Shaping a minibinder against a halobacterial lyase/dioxygenase

The binder covered a stretch of beta sheet on its target, a lyase/dioxygenase from Halobacteria, together with the short helices and loops around it. This surface mixed aromatic and aliphatic side chains with histidines and several acidic groups. The binder, 76 residues long, laid its third helix across the sheet, with its first two helices on either side.

Target sequence: MISPNAFFHVALKVPDVGEAVAFYREHLNGDLIEHEQPNEEATGATAVEHAALMVGDKHLYVFDRAPYEAAGLVDELPYGVLHFGYTVDDVDAAVADLADDVSFVMEPTVFGDLKVAFFEDPAGTRIELLEYVD

Starting binder sequence: NKEIAKIIQEMFDVMKEILEGGKPDPELIEKLQELFEELKDLVNKNKDKISPAMKFYLHEFLSFYAPVMRYIKEHQ

A model of the two together, with the target as the first chain:
Amino acid sequence: MISPNAFFHVALKVPDVGEAVAFYREHLNGDLIEHEQPNEEATGATAVEHAALMVGDKHLYVFDRAPYEAAGLVDELPYGVLHFGYTVDDVDAAVADLADDVSFVMEPTVFGDLKVAFFEDPAGTRIELLEYVD
Amino acid sequence: NKEIAKIIQEMFDVMKEILEGGKPDPELIEKLQELFEELKDLVNKNKDKISPAMKFYLHEFLSFYAPVMRYIKEHQ
């Protein structure tokens, strides 16, 4: 059994990134970290408007569409949760503990400052486990 | 970063071919793995230069890489 340290983030698909940013800033005291607008030359996966905020000491990411959706790998997704994540002390141990109870868990991978692994809950929701590495 | 975006687009193109085929082509699987190693190397080499927006984008990308790898495993 593994106890997460904390909820880290949620990623959402939203109809309008600018309106979402304004909503979280005005009503939930969100701090905008960065708002990325695709340029006129952006195509496929890079034609995604997205923003990062801090809301209640947690990360909130909003996208007008998922990168894999913009690339044409899936049909249009419903608005709402794309994935969310928890920090853990040891992703390798967490993955080993989950392996018998989930249909698939990603091989733990160092990606920048984080070692991460994705899995799906019974409903198919994508969940990320994150461990800070130095 | 334009280099990271290019690798991601190439990976999505390869993933699309893998998912559209009935049985994943071993050459496409190897290419996908090579591109992922290249992406990891580039991200890790430049971790202090990657913007917050690009970091969040990369995590959403990774969320889709996992089910593609599951698909490949199930069809070997």
């Amino acid at each position: 059994m593994i106890s997460p340290n904390a909820f880290f983030h949620v990623a959402l698909k939203v109809p309008d990134v600018g309106e979402a940013v304004a909503f979280y800033r005005e009503h939930l005291n969100g701090d905008l970290i960065e708002h990325e607008q695709p340029n006129e030359e952006a195509t496929g996966a890079t034609a995604v408007e997205h923003a990062a905020l801090m809301v209640g000491d947690k990360h909130l990411y909003v996208f007008d569409r998922a990168p894999y959706e913009a690339a044409g790998l899936v049909d249009e997704l419903p608005y709402g949760v794309l994935h969310f994540g928890y920090t853990v002390d040891d992703v390798d141990a967490a993955v080993a503990d989950l392996a018998d109870d989930v249909s698939f868990v990603m091989e733990p991978t160092v990606f920048g400052d984080l070692k991460v692994a994705f899995f799906e809950d019974p409903a198919g929701t994508r969940i990320e486990l994150l461990e800070y590495v130095d | 970063n334009k280099e990271i975006a290019k690798i991601i687009q190439e990976m999505f193109d390869v993933m699309k071919e893998i998912l559209e085929g009935g049985k994943p082509d071993p050459e496409l699987i190897e290419k996908l793995q090579e591109l992922f190693e290249e992406l990891k190397d580039l991200v890790n080499k430049n971790k202090d230069k990657i913007s917050p927006a690009m970091k969040f984008y990369l995590h959403e990308f990774l969320s889709f890489y996992a089910p593609v790898m599951r698909y490949i495993k199930e069809h070997q």

Every structure and effect described here was computed, and none was confirmed by experiment. Each mutant was built on the best design so far, the incumbent, and compared with it. Changes always refer to binder residues.

Against the incumbent, Ala53Thr/His59Arg was predicted to bind much more weakly. In the third helix, Thr53 added a hydrogen bond to the target's Glu34. His59 had hydrogen-bonded to the target's Glu128, whereas Arg59 formed a salt bridge with it and reached Tyr61 and Leu130. Several contacts elsewhere disappeared, so the bulkier pair may have unsettled the helix's fit.

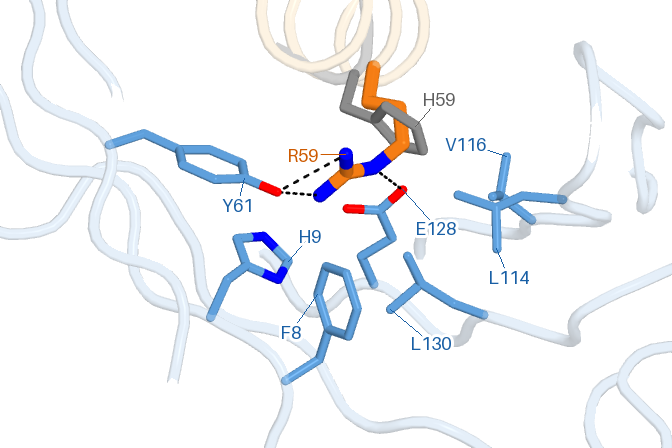
His59Arg near the target's Tyr61, Glu128 and Leu130, with the old side chain gray, the new one orange and target residues blue. These views use one predicted model apiece and draw its polar contacts as dashes; only those that persist from model to model count as bonds in the text.

Ala53Val/Phe56Arg disfavored binding in the prediction. Val53 spread onto the target's Glu36 and His50. Phe56 had rested on the target's Ala52, His59 and Tyr61, but Arg56 retained only Tyr61, adding a hydrogen bond. Crowding at 53 or a charge against the sheet could have been responsible.

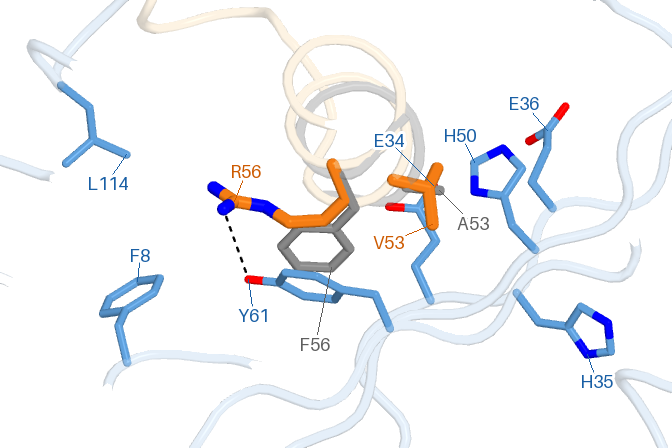
Phe56Arg and Ala53Val with the target's Glu34, Glu36, His50 and Tyr61.

Predicted binding strength for Glu60Val/Arg70Leu was far below the incumbent's. Glu60, midway along the third helix, had hydrogen-bonded to the target's Tyr68 and His83 amid Phe63, Pro67 and Leu82. The short, nonpolar valine kept only Phe63 and Pro67. Leu70 gave up a salt bridge to the target's Glu120, so two polar anchors vanished together.

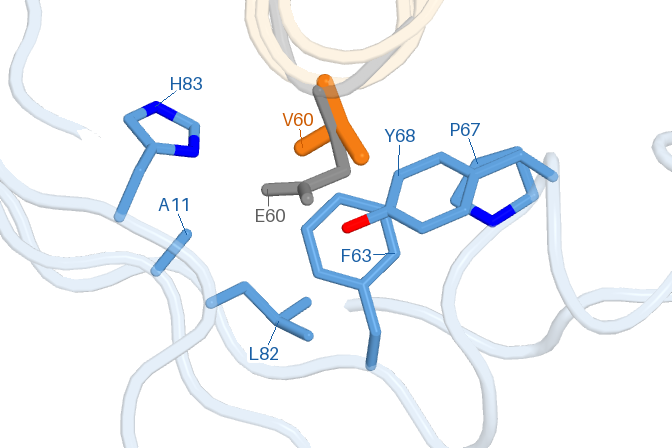
Glu60Val among the target's Phe63, Pro67, Tyr68, Leu82 and His83.

According to the prediction, Leu58Ser/Leu62Thr bound far worse than the incumbent. Both third-helix leucines had lain against the target's Phe111, and Leu62 also against Phe118. The mutant could not be placed reliably on the target, plausibly because small hydroxyl side chains cover aromatic rings poorly.

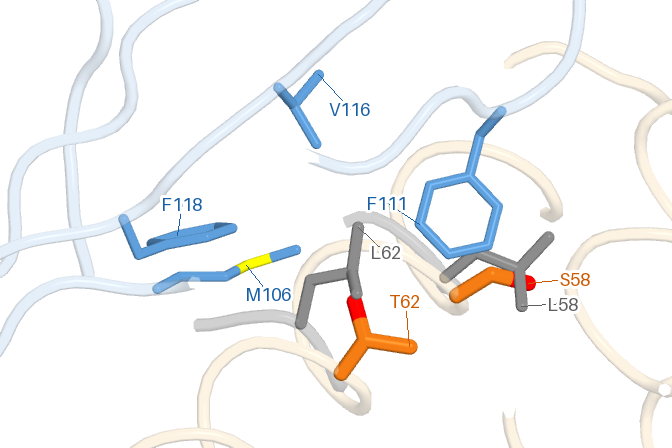
Leu62Thr and Leu58Ser near the target's Phe111 and Phe118.

Phe56Met/Glu60Gln performed about like the incumbent in the model. Met56 touched only the target's Tyr61, while Gln60 reproduced the glutamate's contacts, including both hydrogen bonds. Position 60 therefore seemed to need reach and hydrogen bonding more than charge.

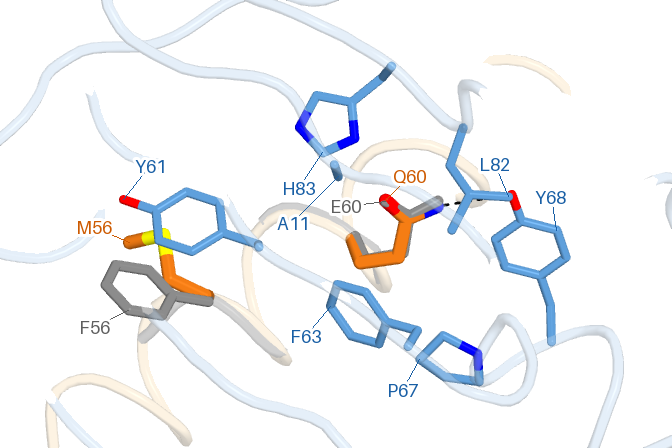
Glu60Gln and Phe56Met with the target's Tyr61, Tyr68 and His83.

Lys16Val/Ser63Arg was expected to make binding much weaker. Lys16, in the first helix, had touched the target's Leu73, and Ser63, in the third, had sat against Phe118. No dependable arrangement of the complex emerged. Arginine may have been too large for the serine's space, although the two changes were not separated.

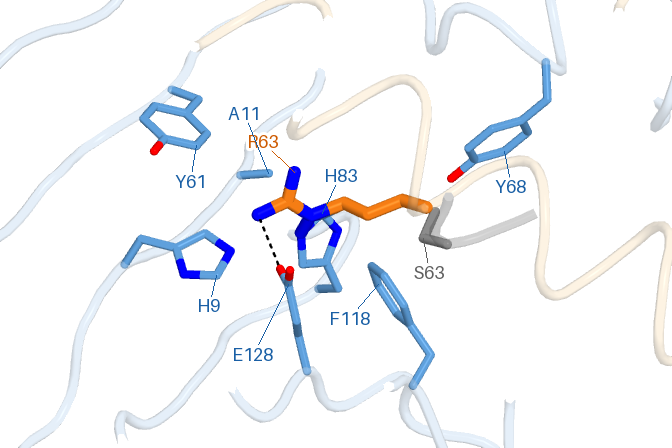
Ser63Arg near the target's His83, Phe118 and Glu128.

Phe36Val/Ser51Lys came out weaker than the incumbent in predicted binding. Lys51, in the loop before the third helix, turned a marginal contact into salt bridges with the target's Glu34 and Glu36. However, Val36 in the second helix almost lost Thr109, the target residue that phenylalanine had covered. The new charge pairs apparently did not offset the losses.

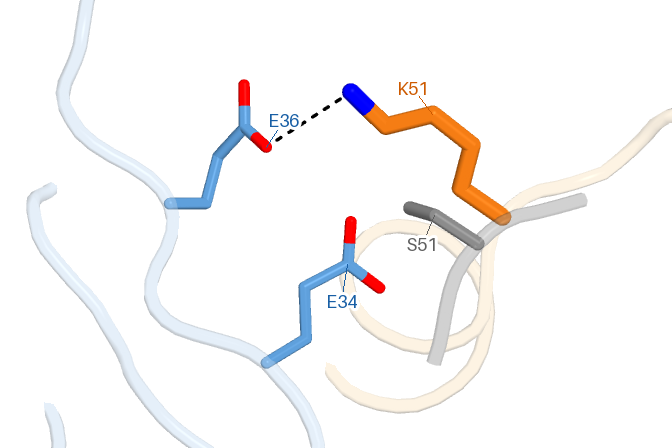
Ser51Lys beside the target's Glu34 and Glu36.

Applied to the incumbent, Leu39Thr/Ala53Ser disfavored modelled binding. Ser53 gained a hydrogen bond to the target's Glu34. Thr39, in the second helix, still met the target's Phe111, but probably offered that ring a poorer nonpolar surface than leucine had.

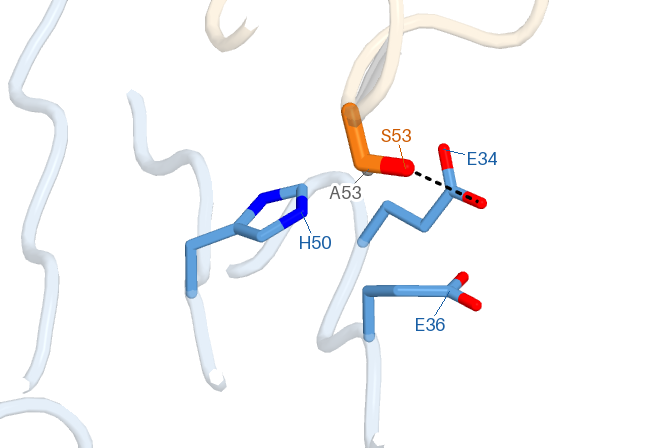
Ala53Ser near the target's Glu34, Glu36 and His50.

Computed binding strength for Tyr57Ala/Ala66Glu fell far below the incumbent's. Tyr57 had hydrogen-bonded to the backbone of the target's Ala45 and contacted Val48, His50 and Pro67, while Ala66 had faced Met106. The mutant's position on the target was uncertain. Removing a large anchor and putting a charge against methionine could each have hurt.

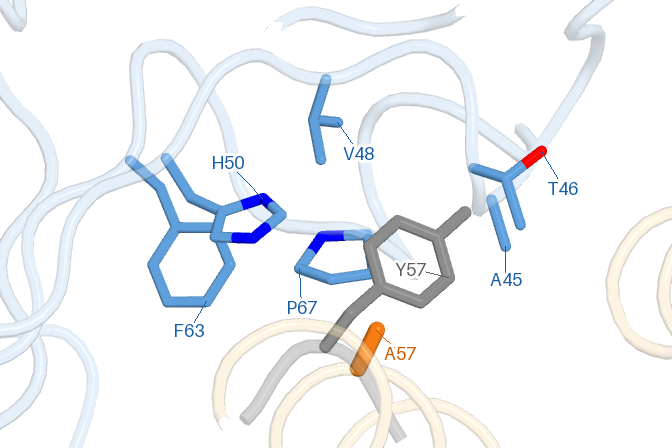
Tyr57Ala among the target's Ala45, Val48, His50 and Pro67.

Pro52Glu was predicted to bind much as the incumbent did. At the start of the third helix, glutamate preserved the contact with the target's Ile33. It also made a backbone hydrogen bond to Glu34, without evident benefit, which suggested a tolerant position.

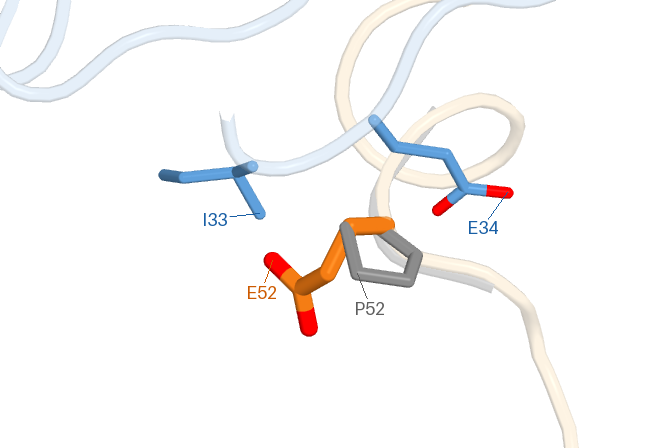
Pro52Glu beside the target's Ile33 and Glu34.

Gln9Val/Asn44Met outperformed the incumbent in predicted binding and replaced it. Gln9, in the first helix, and Asn44, in the second, had hydrogen-bonded to the target backbone at Ala45 and Gly112, respectively. Their nonpolar replacements only grazed the target, while binder Ala53 gained a backbone hydrogen bond to the target's His50. These contacts did not clearly explain the gain.

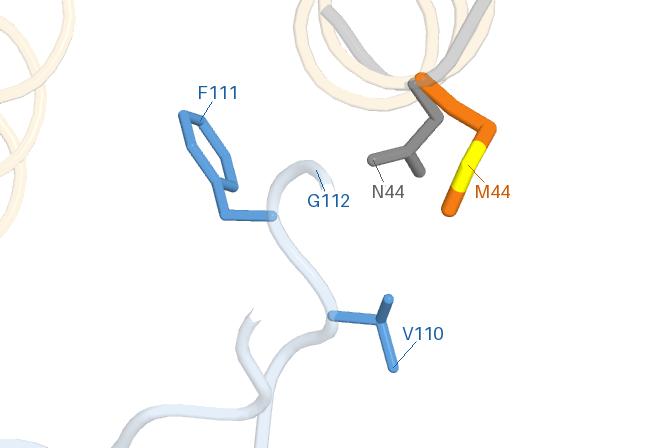
Asn44Met near the target's Val110, Phe111 and Gly112.

On the prediction, Phe12Tyr/Met69Gln weakened binding. Tyr12, in the first helix, kept phenylalanine's contacts with the target's Ala45, Pro67, Tyr68, Ala71 and Leu73, while Gln69 lost a faint contact with Phe104. With so little altered, the cause was unclear, though a hydroxyl may have suited the largely nonpolar patch poorly.

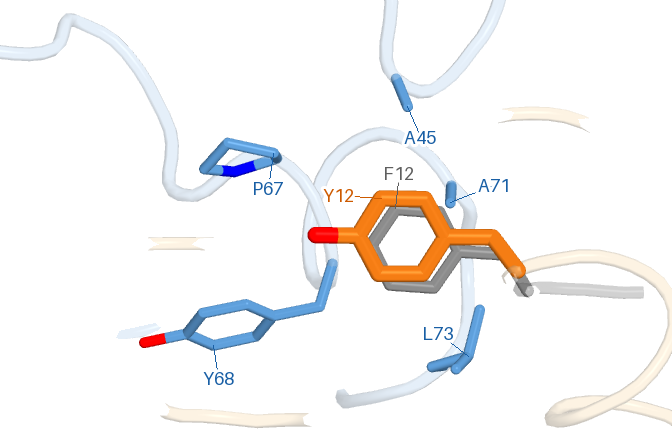
Phe12Tyr against the target's Ala45, Pro67, Tyr68, Ala71 and Leu73.

Phe56Gly/Phe64Tyr was modelled as stronger than the incumbent and was carried forward. Gly56 surrendered nearly all of its packing, and Tyr64 retained the target's Tyr68, Leu73 and Val74. Binder His59 and Ser63 newly reached the target's His9 and His83, respectively. Removing the ring at 56 may have let the helix settle closer, but neither change was tested alone.

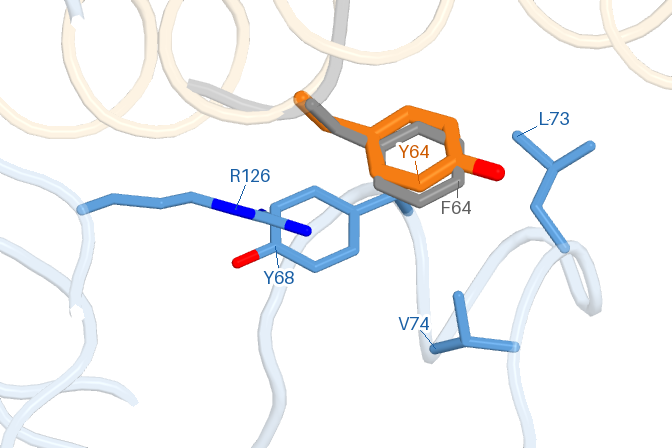
Phe64Tyr with the target's Tyr68, Leu73, Val74 and Arg126.

Phe12Leu/Leu62Ala disfavored predicted binding. Leu12 no longer reached the target's Ala45 and Pro67, and Ala62 met Phe111 and Phe118 with only a methyl group. Both sites stayed nonpolar, so the likely problem was lost volume.

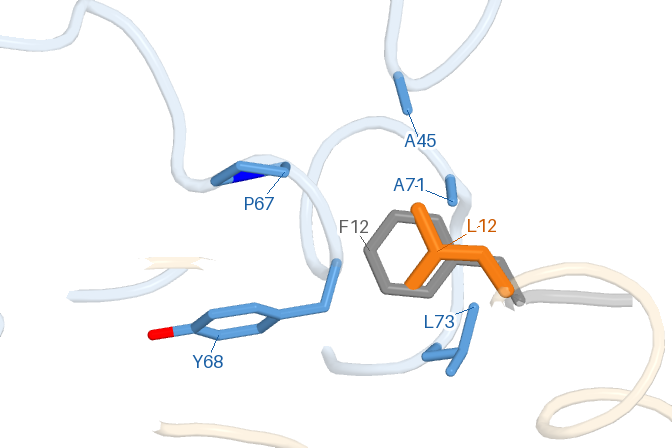
Phe12Leu near the target's Ala45, Pro67, Tyr68, Ala71 and Leu73.

Predicted binding strength for Pro67Val was higher than the incumbent's, and this mutant took over. The binder's proline had scarcely reached the target's Arg126, whereas valine rested against it. Binder Ser63 gained a hydrogen bond to that arginine, Arg70 paired with the target's Glu120, and Lys73 reached its Phe104. Proline lacks the backbone NH needed within a helix, so replacing it probably steadied the third helix.

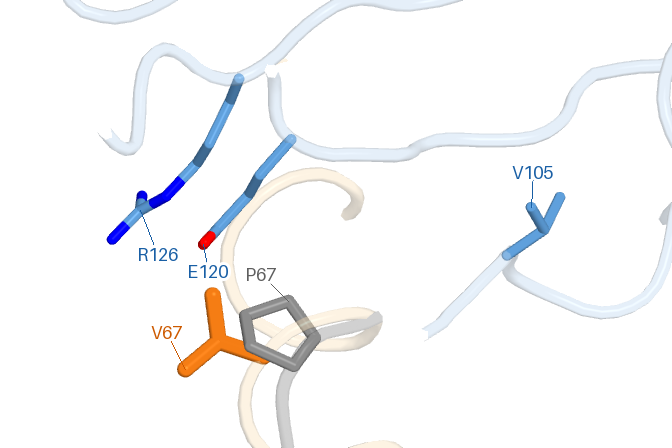
Pro67Val near the target's Val105, Glu120 and Arg126.

According to the model, Lys40Tyr/Ala53Thr bound worse than the incumbent. In the second helix, Tyr40 kept the target's Phe111 but exchanged Thr109 for Val110. Thr53 made more side-chain contacts yet lost the backbone hydrogen bond to the target's His50, and binder Tyr57 slipped off Val48 and Phe63. As with the earlier changes at 53, extra bulk may have displaced the helix.

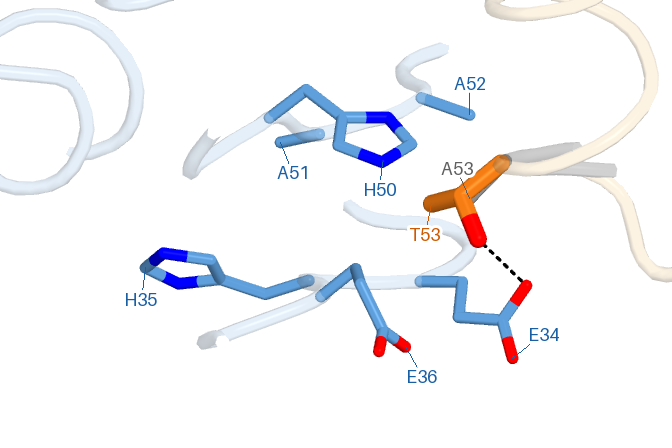
Ala53Thr among the target's Glu34, Glu36, His50 and Ala51.

Lys47His/Tyr57Val underperformed the incumbent in the prediction. His47, in a loop, made closer contact with the target's Asp113. Val57 held the target's His50 and Phe63 but lost Val48, Pro67 and the hydrogen bond to Ala45. Together with the alanine mutant, this suggested that the site needed tyrosine's length and hydroxyl.

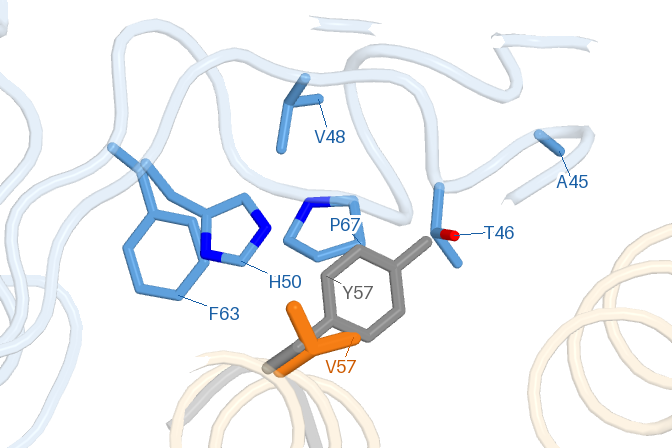
Tyr57Val near the target's Ala45, Val48, His50, Phe63 and Pro67.

The best design overall carried Gln9Val/Asn44Met/Phe56Gly/Phe64Tyr/Pro67Val. It was predicted to bind far better than the starting design, with a confidently modelled interface.

Final binder sequence: NKEIAKIIVEMFDVMKEILEGGKPDPELIEKLQELFEELKDLVMKNKDKISPAMKGYLHEFLSYYAVVMRYIKEHQ

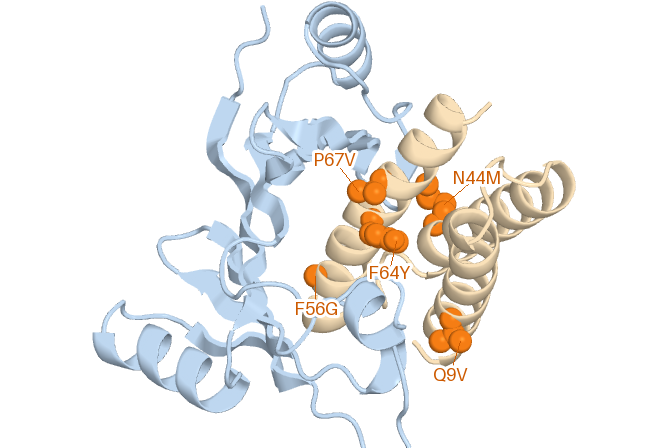
The final complex, with the target pale blue, the binder pale orange and the side chains that differ from the start as orange spheres.

The predictions favored substantial nonpolar side chains over two target patches: binder Phe12 beside Ala71 and Leu73, with an aromatic residue at 64 nearby, and binder Leu39, Leu58 and Leu62 over the Phe111 and Phe118 region. They also favored Tyr57 reaching the target's Ala45 backbone, glutamate or glutamine at 60 for the target's Tyr68 and His83, and retaining binder His59 and Arg70 opposite Glu128 and Glu120. Small residues seemed preferable along the sheet, namely Ala53, Gly56, Ser63 and Ala66, and valine was favored over proline at 67.

The predictions discouraged shrinking the hydrophobic anchors or making them polar, enlarging position 53, and placing long charged side chains at 56, 63 or 66. Because most changes came in pairs, these preferences remained inferences, apart from the isolated gain at 67. Overall, a close-fitting third helix appeared to matter more than added salt bridges or hydrogen bonds.